# Reading a minibinder's interface with an Arenibacter protein

The starting design is a helical minibinder of 93 residues, sitting mainly against the strands of its target, a heavy-metal-associated domain-containing protein from Arenibacter (possibly just one domain of it). Every structure and binding outcome here is computed rather than measured.

Target sequence: MWAVAKIQHLKTDADRLKIIRNLNRILDIRVVDVDVLEGKLFFRYKNSFAFEQAKRELYRIGYPMITYTRSGEPNESTDQSYWT

Starting design: SKEEKQKEFEELKEELKDLTDDEEDRELLAFIIVYKQGKGRKEEIKEDPDKFAEKFTKAFRRAAKNLGYSEERFQKIKKKLKKFFRKLRKKLQ

Structure prediction before any mutation:
């Protein structure tokens, strides 16, 4: 499963390196790319738990996730989505 | 929309079977195409698929480095990118 997120305070190469180091410690997370110019993080995650771990870790180190888009994640919507 | 991007992601993974047998490679390539290349990507491919392939190769190089691809694995995919985007252009028309 893959995600792109807009990251607050991502302005420099030092910010990029800090994000990479801290997120790659999470077992089920792998950083794909960090785009400093657009303030975007591209990463791979195994499941929703890992995604939430990445979100919490980013908050902890001072780089909160503002918005995000996920690919390949199963739809966790209501029963209406299941039946349609 | 998110639903449209997800559909394109799945469709591109299917198209990429002609490029590579590796599911992880197909997922990475489809992810970079749909989520990193921006909204104008289809027009760029239609106008000049070889120029788009060159730009895409730079983005793929960075991702491959971060993911620990060997140079051999990177080059095996890279050499097929122009042909792939030329084929994709035909399907967009």
């Amino acid at each position: 499963m893959w995600a792109v997120a807009k990251i607050q305070h991502l302005k420099t190469d030092a910010d990029r390196l800090k994000i990479i180091r801290n997120l790659n410690r999470i077992l089920d997370i792998r950083v794909v790319d960090v785009d400093v110019l657009e303030g975007k993080l591209f990463f791979r995650y195994k499941n929703s738990f890992a995604f939430e771990q990445a979100k919490r870790e980013l908050y902890r180190i001072g780089y909160p996730m503002i918005t995000y888009t996920r690919s390949g994640e199963p739809n966790e919507s209501t029963d209406q989505s299941y039946w349609t | 929309s998110k639903e449209e991007k997800q559909k394109e992601f799945e469709e591109l993974k299917e198209e990429l079977k002609d490029l590579t047998d590796d599911e992880e490679d197909r997922e990475l390539l489809a992810f970079i195409i749909v989520y990193k290349q921006g909204k104008g990507r289809k027009e760029e491919i239609k106008e000049d698929p070889d120029k788009f392939a060159e730009k895409f190769t730079k983005a793929f190089r960075r991702a491959a480095k971060n993911l620990g691809y060997s140079e051999e694995r990177f080059q095996k995919i890279k050499k097929k990118l122009k042909k792939f985007f030329r084929k994709l252009r035909k399907k967009l028309q």

The binder's first helix places Q6 and F9 against the target's loop at S71 and G72. In the second helix, E27, L28 and F31 gather around target W2, F31 also reaches A3 and F42, and Y35 rests on V4, T69 and S71. On the same helix, E24 forms a salt bridge with target R44, and K36 with target D33 and D35. The fourth helix pairs R62 with target D33 and sets N66 and L67 along target R30 and V32.

This design is the first running best, and each mutant is made from the running best of the moment.

## Mutant 1

True or false: E to A at position 15, K to R at 36, R to W at 41 and K to N at 83 would together favor binding.

Prediction: True. All four mutations are carried forward.

Only position 36 touches the target steadily. Like the lysine, R36 pairs with target D33 and D35 and lies against F42, while binder R62 now also packs against D33. Arginine's broad charged group may suit these aspartates, but no single mutation can take the credit.

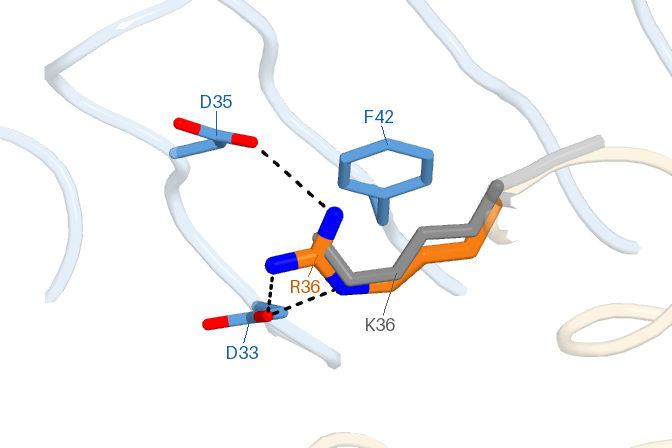
K to R at position 36 beside target D33, D35 and F42, with the old side chain gray, the new one orange and target residues blue. Dashes in these pictures mark polar contacts in a single prediction; the description keeps to bonds found in a majority of the models.

## Mutant 2

Do K to R at position 7 and I to L at 32 undermine what the running best does well?

Prediction: No, they build on it, and both are carried forward.

Position 7 makes no lasting contact either way. Binder L32 now grazes target V32, a reasonable hydrophobic match, though so light a touch hardly explains the gain.

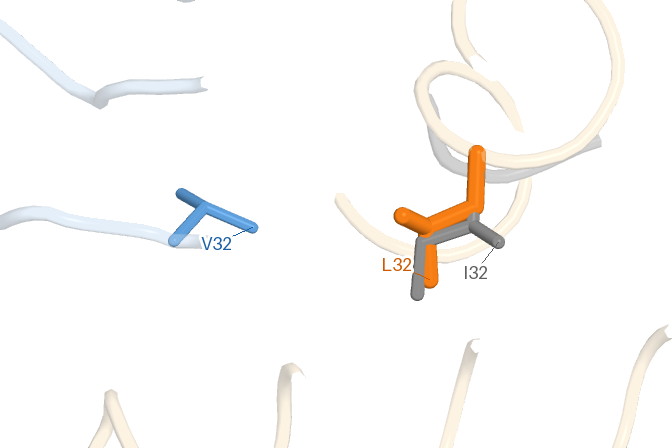
I to L at position 32, with target V32.

## Mutant 3

With E to N at position 11 and E to H at 14, would you call the binder stronger or weaker?

Prediction: Neither; it is comparable, and the running best stands.

Both positions lie in the first helix and stay clear of the target before and after, which probably explains why removing their negative charges matters little.

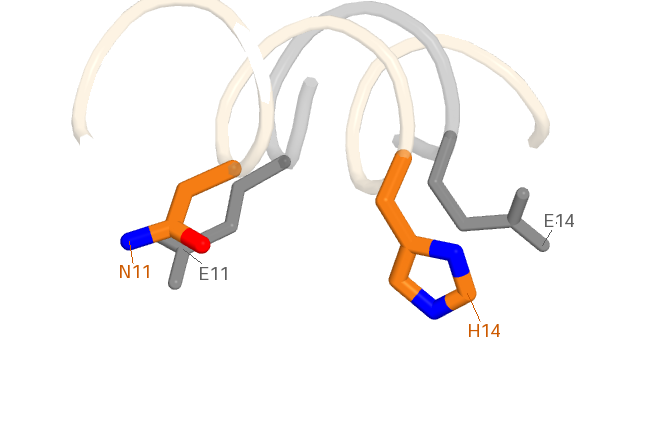
E to N at position 11 and E to H at 14, with no target residue close enough to draw.

## Mutant 4

Do R to K at position 62 and N to D at 66 favor binding or disfavor it?

Prediction: They strongly disfavor it.

The mutant has no reliable placement on the target. In the running best, R62 pairs with target D33 and hydrogen-bonds to the backbone of V34, despite the like charge of target R16 nearby. Binder N66 hydrogen-bonds to the backbone of target V32. Lysine offers fewer hydrogen-bonding options than arginine, and aspartate lacks asparagine's donor group, so either could weaken this hold.

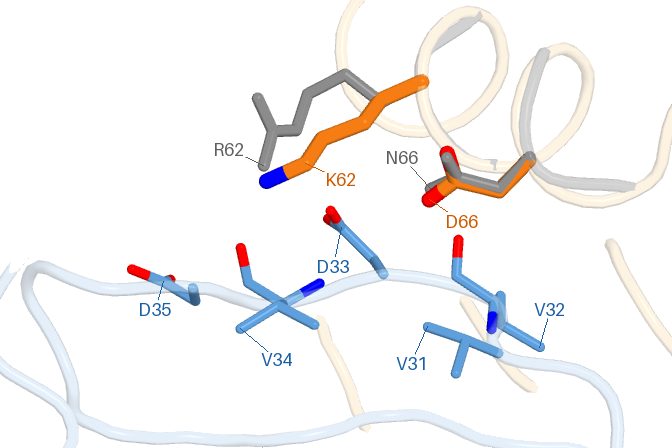
R to K at position 62 and N to D at 66, laid onto the earlier design's pose beside target V31 through D35.

## Mutant 5

Is binding tighter or looser after L to F at position 28, R to K at 62, A to Y at 63 and L to A at 67?

Prediction: Much looser.

The binder shifts. F28 adds target F42 to its contact with W2, and Y63 spreads over target V32, D33 and F42. However, K62 only brushes target D33, A67 leaves target R30 and V32 for W2, and binder Y35 loses V4 and S71. The added bulk apparently cannot replace the original fit.

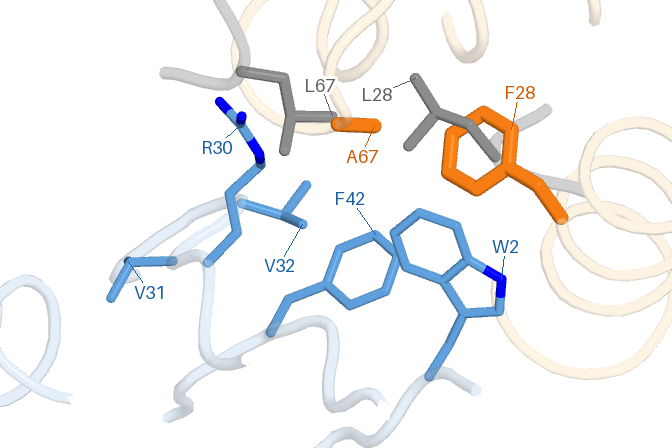
L to F at position 28 and L to A at 67, with target W2, R30, V32 and F42.

## Mutant 6

What happens to binding with K to N at position 2, F to T at 9, F to Y at 31 and R to M at 36?

Prediction: It falls sharply.

In a shifted pose, binder N2 meets target N75, T9 loses target S71, and Y31 keeps target W2 and F42 but not A3. M36 lies against target V4, K40 and F42, yet has no charge to pair with D33 and D35, one plausible cost among several.

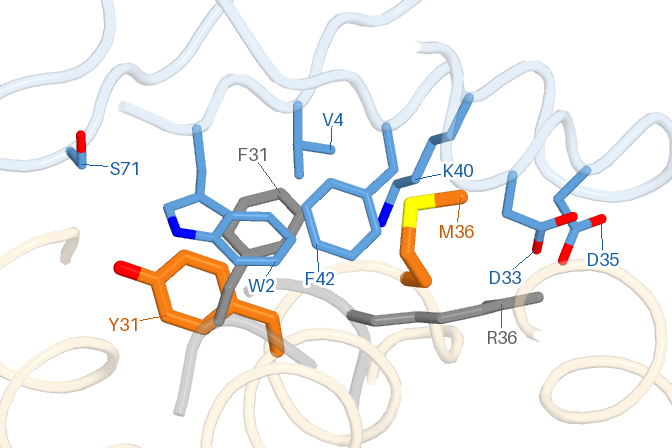
F to Y at position 31 and R to M at 36, with target W2, V4, D33, D35, K40 and F42.

## Mutant 7

True or false: E to D at position 27 and R to Y at 62 would favor binding.

Prediction: False; they would greatly disfavor it.

The shorter D27 still touches target W2 but loses its hydrogen bond. Y62 hydrogen-bonds to target R16 and rests on D33, giving up the salt bridge and the bond to V34's backbone. Relieving the like-charge encounter with R16 seems too little compensation for these losses.

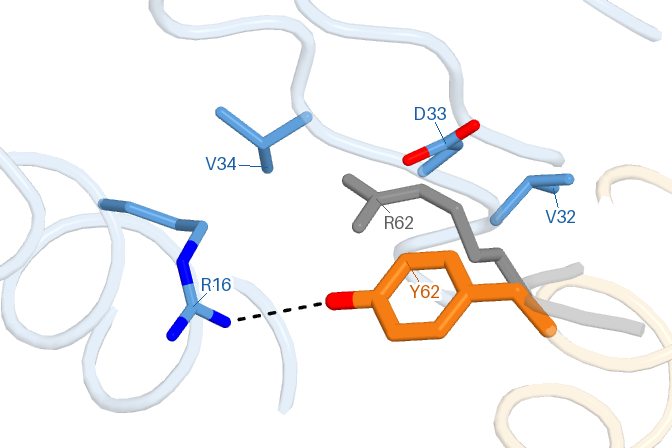
R to Y at position 62, with target R16, V32, D33 and V34.

## Mutant 8

Do Q to M at position 6, F to R at 9, R to Y at 62 and N to F at 66 undermine the running best?

Prediction: Yes, severely.

No dependable pose emerges. Binder Q6, R62 and N66 all hydrogen-bond to the target's backbone in the running best, and the methionine and phenylalanine side chains cannot do likewise. With F9's contact on target S71 also altered, both ends of the interface are probably disturbed.

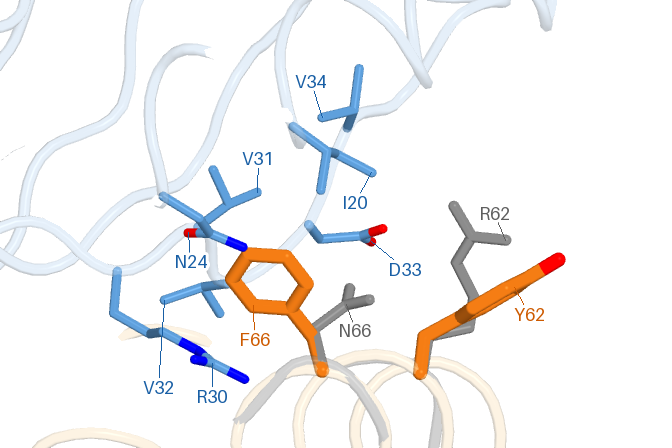
R to Y at position 62 and N to F at 66, laid onto the earlier design's pose near target I20, N24 and R30 through V34.

## Mutant 9

Would F to V at position 31 and N to W at 66 make a stronger or weaker binder?

Prediction: Far weaker.

The binder's position becomes uncertain. Valine is probably too small to span target W2, A3 and F42 as F31 does, while tryptophan puts a large ring where a compact amide meets target V32.

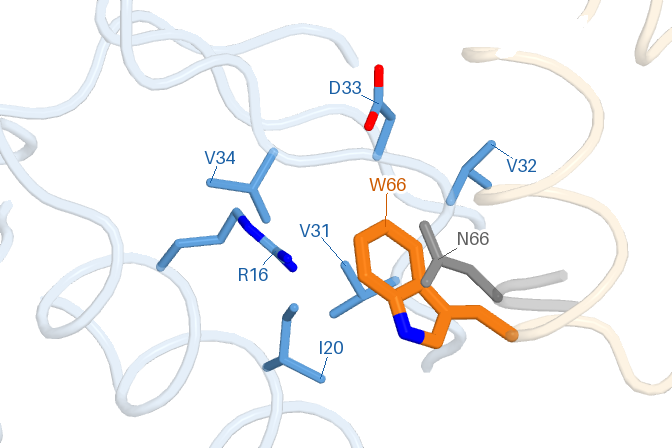
N to W at position 66, with target R16, I20 and V31 through V34.

## Mutant 10

Do F to L at position 9 and E to D at 24 favor binding or disfavor it?

Prediction: They disfavor it heavily.

D24 keeps the salt bridge with target R44, and L9 only skims target S71 where the phenylalanine ring sat firmly. These modest contact changes do not account for so large a drop.

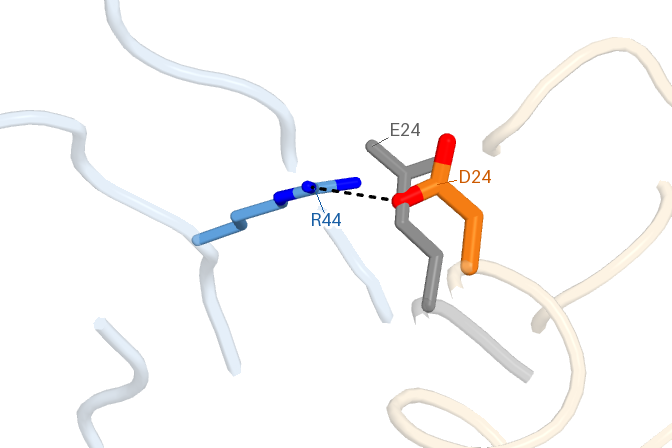
E to D at position 24, with target R44.

## Mutant 11

Tighter or looser after L to K at position 28, F to P at 31, R to F at 36 and N to A at 66?

Prediction: Looser by a wide margin.

The pose moves, and K28 leaves target W2 for R44. P31 loses target A3 and may distort its own helix. F36 covers a broad patch, including target D33, D35 and F42, but forms no salt bridges, and A66 touches target V32 without hydrogen bonding. Broad contact seems a poor substitute for matched chemistry.

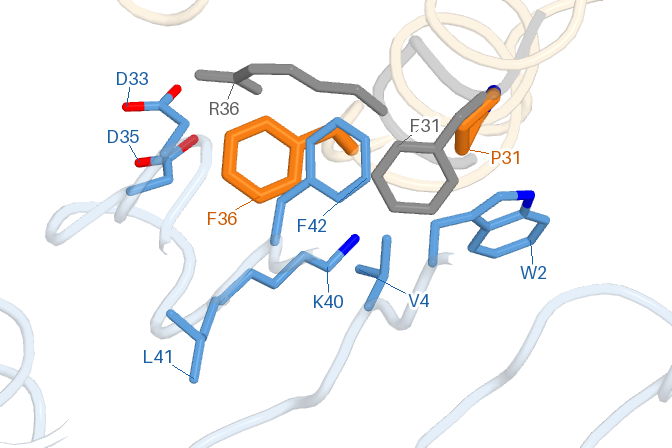
F to P at position 31 and R to F at 36, with target W2, V4, D33, D35 and F42.

## Mutant 12

Suppose we introduce F to Y at position 9, E to D at 27, R to E at 36 and N to L at 66. What happens to binding?

Prediction: It decreases steeply.

There is no trustworthy pose to inspect. E36 would bring negative charge toward target D33 and D35, and L66 has no amide for the backbone of target V32. Both are likely liabilities, though the other mutations may contribute.

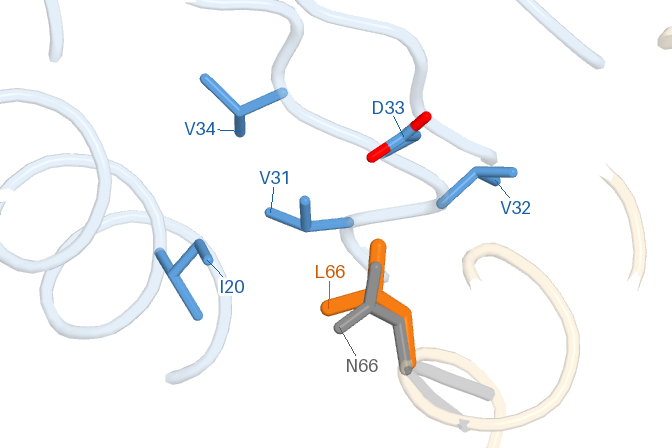
N to L at position 66, laid onto the earlier design's pose near target I20 and V31 through V34.

## Mutant 13

True or false: F to N at position 9, R to H at 36, R to K at 62 and G to A at 68 would favor binding.

Prediction: False; binding would suffer greatly.

H36 hydrogen-bonds to target D33 but loses D35, and K62 merely grazes target V32. N9 hardly reaches target S71, while A68, in a loop, brushes target R30 as glycine did. Losing the salt bridges from both arginines is a likely cause.

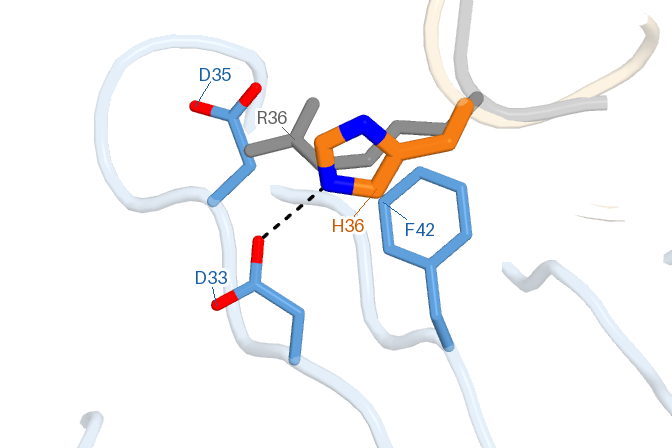
R to H at position 36, with target D33, D35 and F42.

## Mutant 14

Do Q to K at position 6, R to E at 7, F to L at 31 and R to K at 62 undermine the running best?

Prediction: Yes, badly.

K6 loses the hydrogen bond to target G72, and E7 remains out of contact. L31 holds target W2 and F42 but misses A3. K62 again forms no salt bridge with target D33, suggesting that positive charge alone is insufficient there.

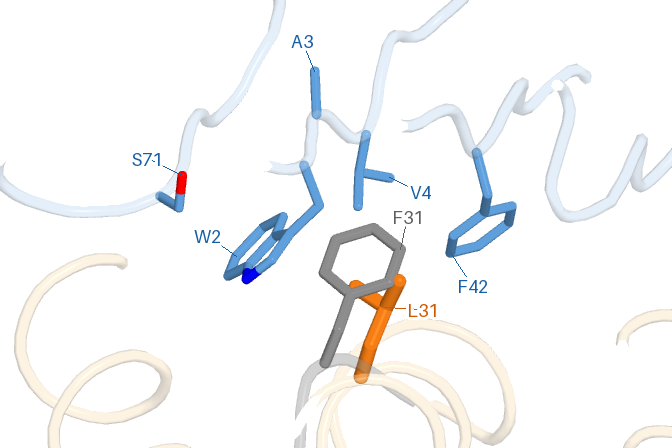
F to L at position 31, with target W2, A3, V4, F42 and S71.

## Mutant 15

Would you expect a stronger or weaker binder from F to Y at position 9 and E to Y at 27?

Prediction: Much weaker.

Y9 stays on target S71 and gains a hydrogen bond to target W2, while Y27 touches W2 without the glutamate's hydrogen bond. The exchange looks even, so the contacts leave the large loss unexplained.

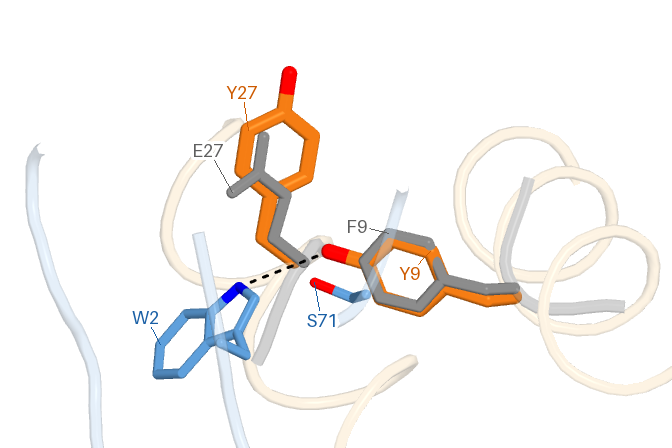
F to Y at position 9 and E to Y at 27, with target W2 and S71.

## Mutant 16

Do K to Q at position 2, F to L at 9, F to K at 31 and L to V at 67 favor binding or disfavor it?

Prediction: They disfavor it strongly.

No convincing pose is found. Binder K2 only brushes target T69 in the running best, so the other mutations are likelier causes. K31 would put a charge against target W2 and F42, while L9 and V67 shrink side chains that rest on the target.

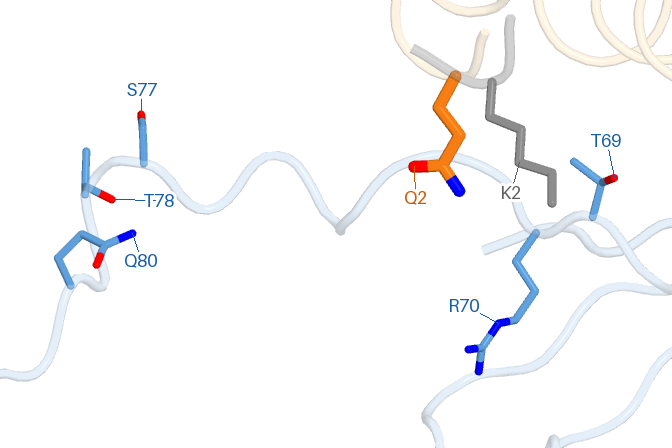
K to Q at position 2, with target T69, R70, S77, T78 and Q80.

## What this target wants

The overall best is mutant 2, which also carries mutant 1's mutations. It has a confidently modelled interface and is predicted to bind far better than the starting design.

Final design: SKEEKQREFEELKEALKDLTDDEEDRELLAFLIVYRQGKGWKEEIKEDPDKFAEKFTKAFRRAAKNLGYSEERFQKIKKKLKNFFRKLRKKLQ

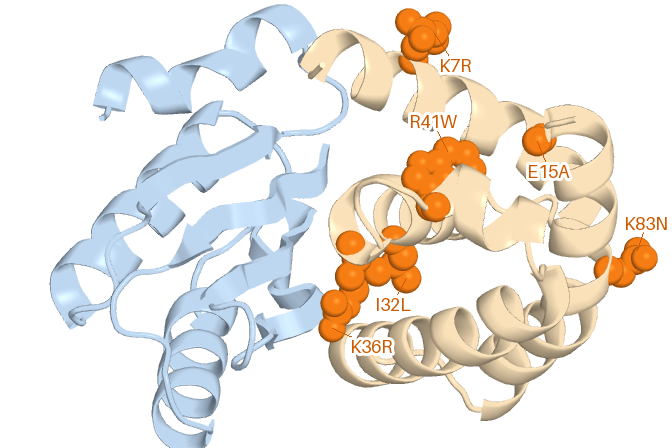
The final complex, with the target pale blue, the binder pale orange and side chains that differ from the start as orange spheres.

The predictions favor keeping the original interface nearly intact. Since mutations always come in groups, the preference at each position is an inference.

Around target W2 and F42, they favor binder F31's nonpolar ring, L28 beside it and E27's hydrogen bond. At target D33 and D35, they favor positive charge at binder position 36 and specifically arginine at 62. Along target R30 and V32, they favor N66's small amide and L67's hydrophobic side chain. Binder Q6, F9 and the never-mutated Y35 hold the region around target S71, and E24 supplies an acid for target R44.

The predictions argue against trading salt bridges or backbone hydrogen bonds for bulk, putting an acid at position 36, or assuming that similar residues are interchangeable at the interface. Positions away from the target, such as 11 and 14, appear more forgiving.